The target was a type II toxin-antitoxin system HicA family toxin from Pseudomonadota.

Target sequence: MATYEREVKRLLVEAGWGRVRQSAGSHEQWQHPGDRSPKTITVPSKIKSRHTANNILKSAGLQKAF

Starting nanobody (VHH), numbered sequentially along the chain: QVQLQESGGGLVQAGGSLRLSCAASGTNFRRSTLGWYRQAPGKEREFVAAIIGLGLLDYADSVKGRFTISRDNAKNTVYLQMNSLKPEDTAVYYCAVWEVNRETGEAEWYWGQGTQVTVSS

Structure prediction before any mutation:
């Protein structure tokens, strides 16, 4: 029942990441402009595992939060 | 609607300088992340420099110490001062604006049409 996607997205937005438009699917593309190479990470629309949530944050260069 | 217009490109000899300008309209300029990217023929677009949020500056290693990004909020204009130019800097330079909706997290890149910079040896 509890899911992590809202808090993960809040943390990403605080760090300057944003969700770009996507053509389809259950996954979202998030980008950050200020890295030395612009990077895209893939974020599931639902995040049911704290492990998945922390891995997404790690991919974004952020500390674990869950 | 967001519109971006680059200017200031041209042909310059190695060691020379150019200043690129990008005039922006239709965006919250003061809160947007503003950047410059470049693309040489046959290569992927690469990051050059950005002003992130309210003032954090970032530069690609290849231009650090030679290029300076700045903005003029009164003119809604972002600049790239390019000094000590090298032939490797030859590319089309694109102005970019990154806007994030803080409520939804949705973001969008807005790109200019590009201005050509050619550095001859």
């Amino acid at each position: 029942m509890a899911t992590y996607e809202r808090e993960v997205k809040r943390l990403l937005v605080e760090a300057g990441w944003g969700r770009v438009r996507q053509s389809a699917g259950s996954h979202e593309q998030w980008q950050h402009p200020g890295d030395r190479s612009p990077k895209t990470i893939t974020v599931p629309s639902k995040i049911k595992s704290r492990h998945t949530a922390n891995n997404i944050l790690k991919s974004a260069g952020l500390q674990k939060a869950f | 609607q967001v519109q971006l217009q680059e200017s200031g490109g041209g042909l310059v000899q190695a060691g020379g300088s150019l200043r690129l300008s990008c005039a922006a309209s239709g965006t919250n300029f003061r809160r947007s992340t503003l950047g410059w990217y470049r693309q040489a023929p046959g290569k992927e677009r690469e990051f050059v420099a950005a002003i992130i949020g309210l003032g954090l500056l970032d530069y690609a290693d290849s231009v650090k110490g030679r290029f300076t990004i700045s903005r003029d909020n009164a003119k809604n204009t972002v600049y790239l001062q390019m000094n000590s130019l090298k032939p490797e800097d030859t590319a089309v330079y694109y102005c970019a604006v990154w806007e994030v909706n803080r409520e939804t997290g949705e973001a969008e890149w807005y790109w200019g049409q590009g201005t050509q910079v050619t550095v001859s040896s």

All structures and binding changes described here were predicted computationally, not observed in experiments.

## Round 1

The binder received I52H and D58K in CDR2. I52 had made no stable target contact, and D58 had only grazed target G34, D35 and R36. The net result was unaffected predicted binding, so the starting design remained the parent. H52 rested against target P33, K58 against target D35, and binder W109 reached target P38, but these contacts apparently brought no net benefit.

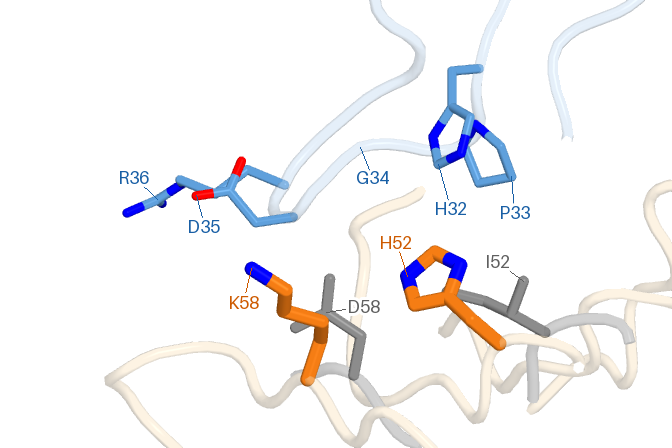
D58K and I52H beside target H32 to R36, with old side chains in gray, new ones in orange and target residues in blue. Dashes in these pictures mark polar contacts in a single prediction; the text follows the consensus of the predictions, so the two can differ.

## Round 2

T33R in CDR1 was combined with R102S and A107Q in CDR3. T33 had rested on target P33, R102 had brushed target V13, and A107 had touched target G18 while forming a backbone hydrogen bond with target R19. After these changes, predicted affinity was lower, and the parent was kept. No reliable binding pose emerged; the longer side chains at 33 or 107 may have crowded the interface.

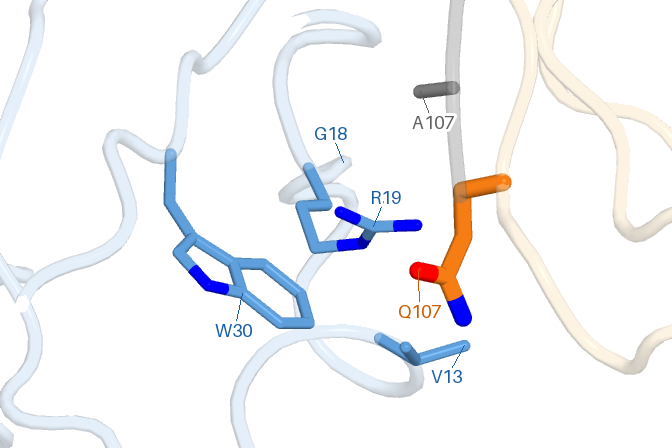
A107Q with target V13, G18, R19 and W30.

## Round 3

The changes were R31P and T33S in CDR1 and D58E in CDR2. R31 had lacked a stable contact, T33 had touched target P33, and D58 had skimmed target G34 to R36. In predicted binding, this was a large improvement, and the variant became the parent.

E58 formed a salt bridge with target R36 and a hydrogen bond to the target D35 backbone. S33 stayed on target P33, now joined by binder I52, while P31 made no lasting contact. Glutamate's extra methylene plausibly brought its charge closer to the arginine, though no change was tested alone.

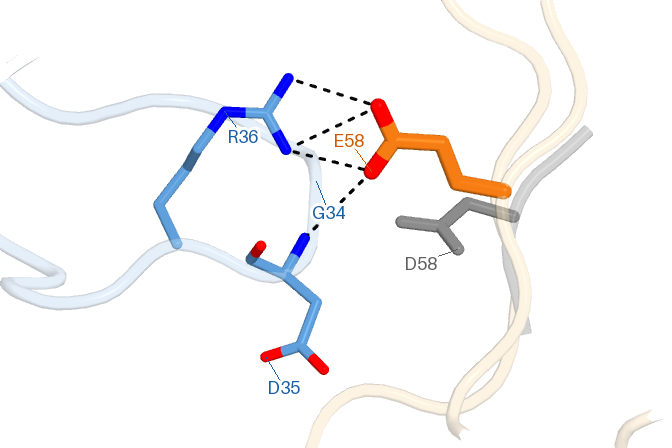
D58E with target G34, D35 and R36.

## Round 4

E106D and A107G shortened adjacent CDR3 residues. E106 had formed a salt bridge with target R19, and A107 had bonded to that residue's backbone and touched target G18. For this binder, the pair was predicted to help binding, and both were carried forward. D106 kept the salt bridge, and G107 kept the backbone bond while giving up the contact with target G18. Smaller residues may have let the loop settle more comfortably along target R19.

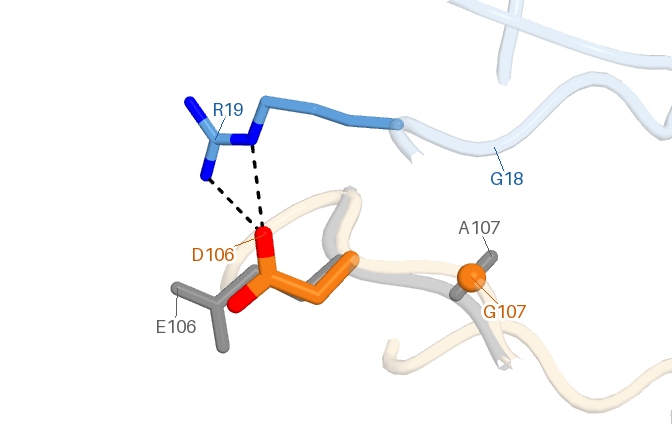
A107G and E106D with target G18 and R19.

## Round 5

R102N and D106W replaced CDR3 residues that had, respectively, leaned on target V13 and formed a salt bridge with target R19. The overall result was poorer predicted binding, and neither was kept. N102 only grazed target V13, while W106 spread over target R19, V20 and R21. The broader aromatic contact probably could not make up for the lost charge pair and the looser packing at 102.

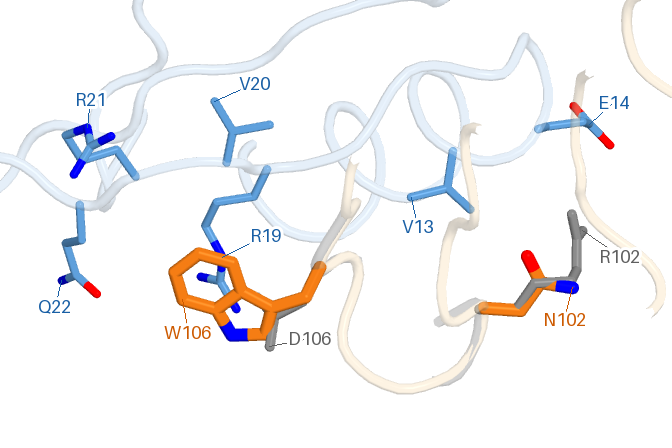
D106W and R102N with target V13, E14 and R19 to Q22.

## Round 6

I52F in CDR2 accompanied V100Y and R102N in CDR3. I52 had lain against target H32 and P33, V100 against target V13 and G18, and R102 against target V13. After these changes, computed affinity was far lower, and the parent stood. The complex could not be modelled with confidence. Tyrosine may have been too large for the space valine filled, but its effect was not isolated.

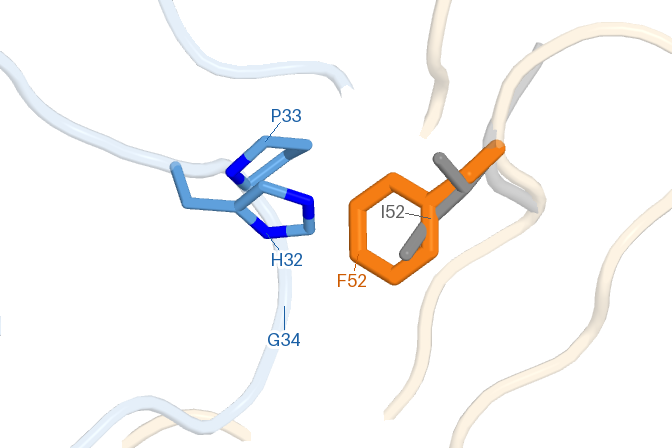
I52F with target H32, P33 and G34, the variant superimposed on the parent's pose.

## Round 7

This round tested I52N, W98T and G107L. I52 had touched target H32 and P33, and G107 had bonded to the target R19 backbone. W98, in CDR3, had covered target G18, V20, Q31 and P33 and hydrogen-bonded to the target G16 backbone. In predicted binding, the set was a large step backward from the parent and was dropped. No dependable pose was obtained. Removing the broad ring at 98 and adding bulk at 107 were both plausible causes.

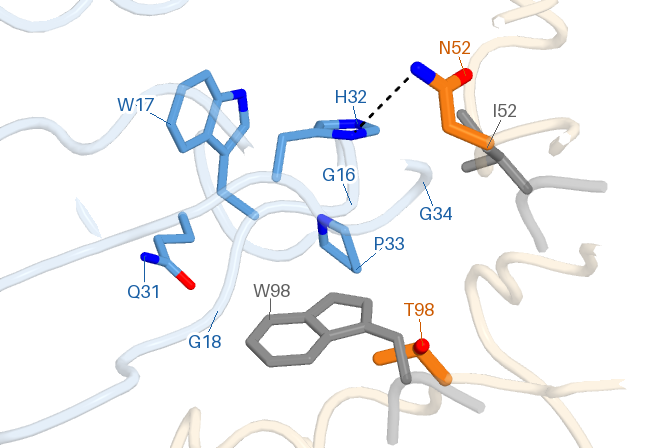
W98T and I52N with target G16 to G18 and Q31 to G34.

## Round 8

CDR3 received W98F, G107A and W109F. Both tryptophans had touched target P33, with W98 hydrogen-bonded to the target G16 backbone and W109 to target Q31; G107 had paired with the target R19 backbone. For this binder, the combination was predicted to be roughly neutral, and the parent was retained.

The phenylalanines preserved the packing but lost both indole hydrogen bonds. A107 kept its backbone bond and touched target G18, while binder E58 lost its bond to target D35. Aromatic coverage thus seemed more important than the tryptophans' hydrogen bonds.

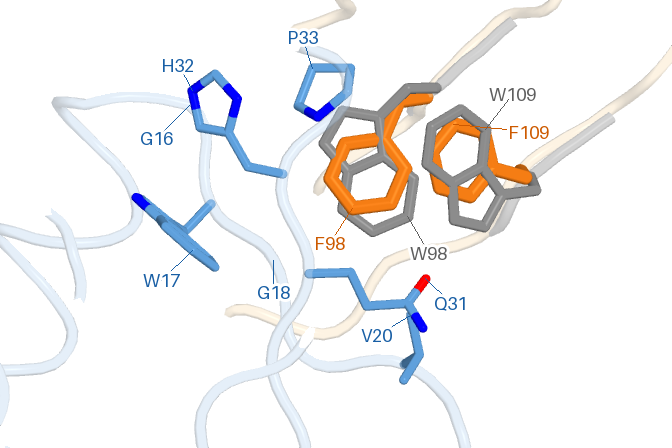
W98F and W109F with target G16 to G18, V20 and Q31 to P33.

## Round 9

W98I and R102S replaced the ring spanning target G18, V20, Q31 and P33 and the arginine beside target V13. On balance, predicted binding was poorer, and the pair was discarded. I98 reached only target G18 and P33, and S102 had no lasting contact. Binder E58, V100 and T104 also lost interactions. New ones, including a salt bridge from binder E108 to target R19, apparently did not compensate. A branched aliphatic side chain was probably a poor substitute for a flat ring.

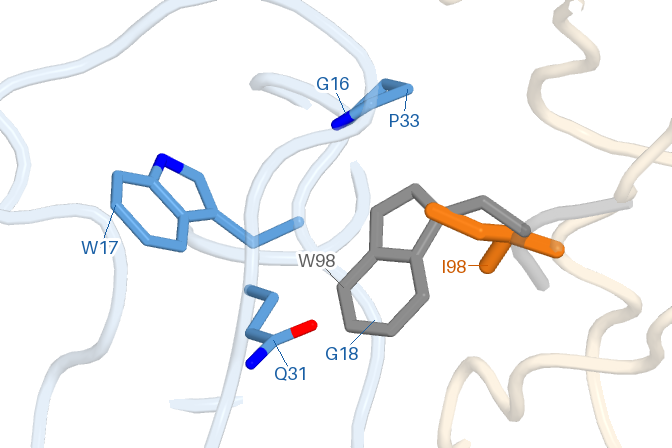
W98I with target G16 to G18, Q31 and P33, the parent superimposed on the new pose.

## Round 10

The changes were L56T, E58D and D106E. L56, in CDR2, had made no stable contact; E58 had bonded to target D35 and R36, and D106 to target R19. Afterward, modelled affinity was lower, so the parent stayed.

T56 remained unengaged, and E106 kept the salt bridge. D58 touched target D35 and R36 but bonded to the arginine's backbone instead of pairing with its charge. Binder I52 and framework Y37 lost hold of target P33, suggesting that the shorter acid may have shifted the fit against this loop.

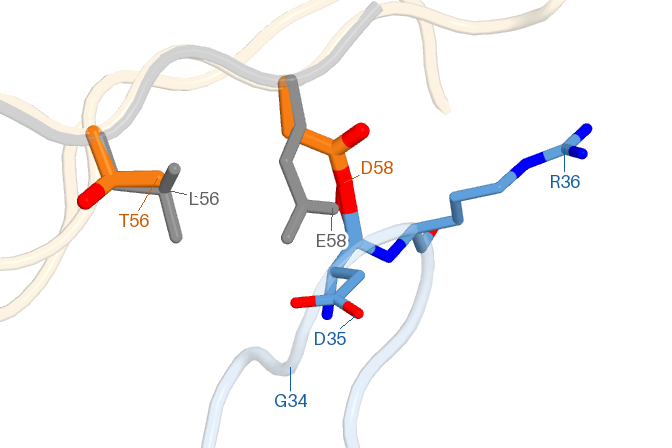
E58D and L56T with target G34 to R36, the parent superimposed on the new pose.

## Round 11

I52V was joined by T104A and G107H. I52 had contacted target H32 and P33, while T104 and G107 had hydrogen-bonded to target R19 through their backbones. In computed binding, this was a major step backward, and the parent was kept. The binder could not be placed reliably on the target. An imidazole at 107 may have obstructed the close backbone pairing, although the other changes could have contributed.

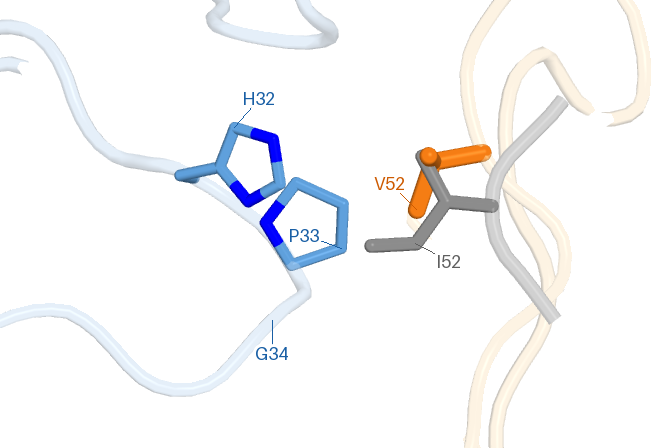
I52V with target H32, P33 and G34.

## Round 12

I52V was next combined with R102K and G107W. I52 had touched target H32 and P33, R102 target V13, and G107 the target R19 backbone. For this binder, the set was predicted to hinder binding severely and was not adopted.

V52 preserved its packing, but K102 left target V13. W107 kept the backbone bond and lay on target G18 and R19, and binder D106 gained packing. However, binder V100 lost target V13 and G18, and binder G105 lost its bond to target R19. The large ring probably displaced the surrounding CDR3 loop.

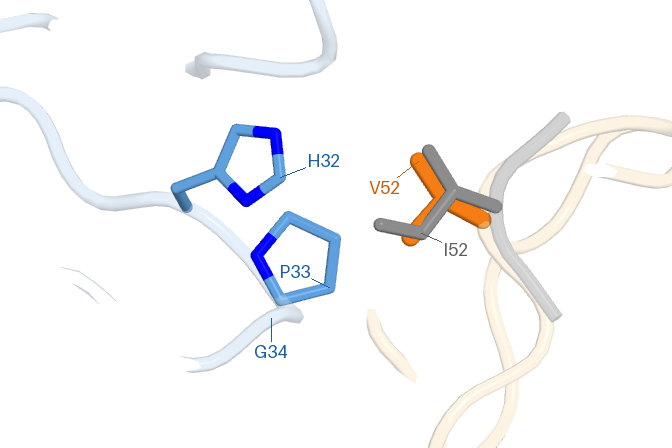
I52V beside target H32 to G34.

## Round 13

I52A and D106E altered the side chain lying on target H32 and P33 and the acid paired with target R19. The upshot was poorer predicted binding, leaving the parent in place. E106 maintained the salt bridge, but A52 had no stable contact. Binder Y37 and E58 lost their bonds to the target backbone, while framework F47 and D61 engaged target R36. Alanine may have been too small to support the target loop, though D106E could have shared the cost.

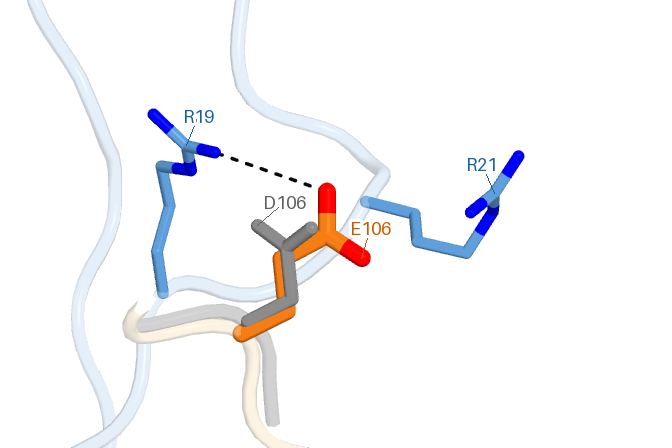
D106E with target R19 and R21.

## Round 14

This round introduced I52S, E58D and R102I. The old residues had contacted target H32 and P33, target D35 and R36, and target V13, respectively. After the changes, expected affinity was much lower, and none was kept.

S52 lost its packing, and I102 only skimmed target V13. D58 did form a salt bridge with target R36, which binder F47, Y59 and D61 also contacted, but binder Y37 lost its bond to target P33. Engaging the arginine seemingly could not replace the contacts lost elsewhere.

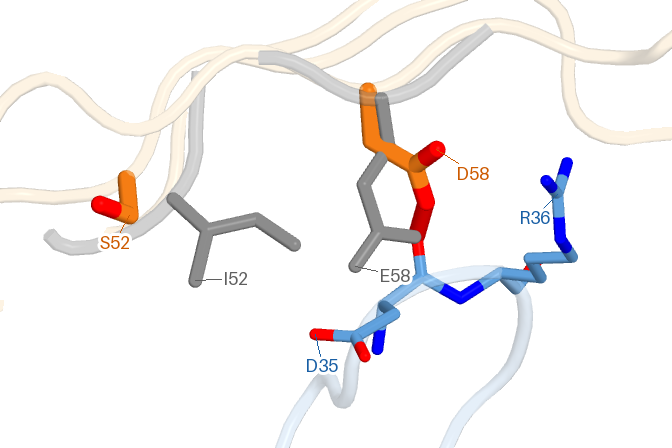
E58D and I52S with target D35 and R36, the parent superimposed on the new pose.

## Round 15

S33T was combined with G105L and G107Y. S33 had rested on target P33, and both glycines had made backbone-to-backbone hydrogen bonds with target R19. In predicted binding, the variant fell far behind the parent and was set aside. No trustworthy pose was found. Glycine permits tight turns and close approach, so two bulky replacements may have distorted the loop around target R19.

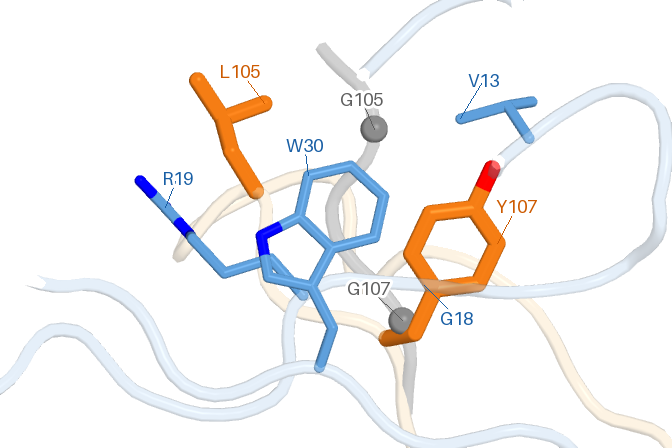
G107Y and G105L with target V13, G18, R19 and W30.

## Round 16

I52Y and R102M replaced the residue against target H32 and P33 and the one against target V13. For this binder, the pair was predicted to be about neutral, and the parent was unchanged. Y52 still touched target H32, and M102 touched target V13. Position 102 therefore seemed to need reach more than charge. The tolerance of a ring at 52 also hinted that I52F was not the main cause of the loss in round 6.

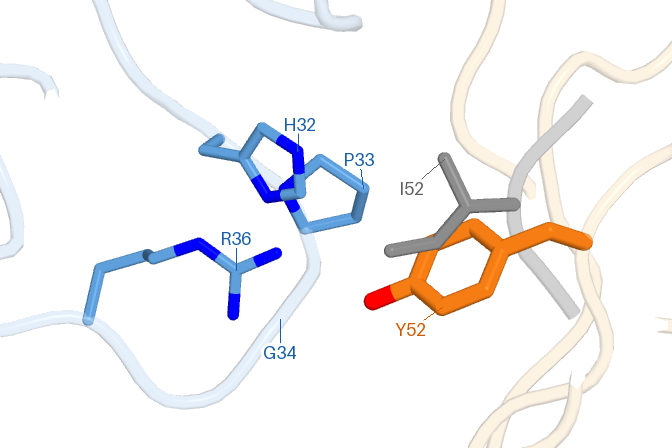
I52Y with target H32, P33, G34 and R36.

## Round 17

CDR1 received F29L, S32N and L34N, at positions that had made no stable target contact. The net result was improved predicted binding, and the variant became the parent. None of the new residues steadily engaged the target either, and binder E58 lost its hydrogen bond to the target D35 backbone. The contacts did not explain the gain; an indirect effect on CDR1 shape was one possibility.

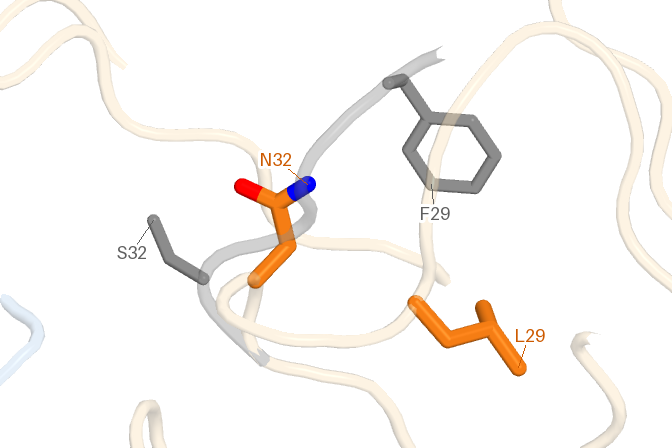
F29L and S32N, the parent superimposed on the new pose, with no target residue near enough to draw.

## Final design and target preferences

The best design came from round 17 and carried F29L, R31P, S32N, T33S, L34N, D58E, E106D and A107G. Its predicted binding was far better than that of the starting design, with moderate confidence in the modelled interface.

Final sequence: QVQLQESGGGLVQAGGSLRLSCAASGTNLRPNSNGWYRQAPGKEREFVAAIIGLGLLEYADSVKGRFTISRDNAKNTVYLQMNSLKPEDTAVYYCAVWEVNRETGDGEWYWGQGTQVTVSS

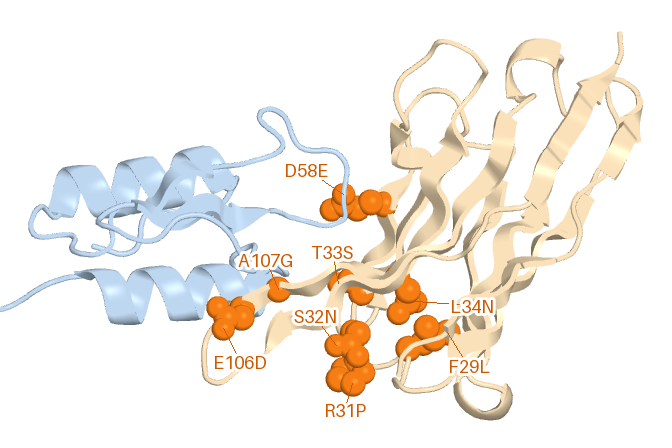
The final complex, with the target in pale blue, the binder in pale orange and side chains that differ from the start as orange spheres.

The predictions favored a binder that held both the target loop around R19 and the one from H32 to R36. An aromatic residue at binder position 98 spanned the two, and another at 109 covered target P33; tryptophan and phenylalanine both appeared acceptable. Target R19 was best met by the backbones of binder T104, G105 and G107 and a short acid at 106. Target V13 was covered by binder V100 and a long side chain at 102, where arginine or methionine kept the contact but lysine did not.

Around target P33, the predictions favored a small binder residue at 33, a substantial side chain such as isoleucine or tyrosine at 52, and glutamate at 58 to pair with target R36. The binder's framework added Y37, bonded to the target P33 backbone, and F47, lying against target G34 and D35.

The predictions disfavored variants with anything larger than alanine at 107, added bulk at 100 or 105, no ring at 98, no acid at 106, or a very small residue at 52. Because every round combined changes, these single-position preferences remained inferences.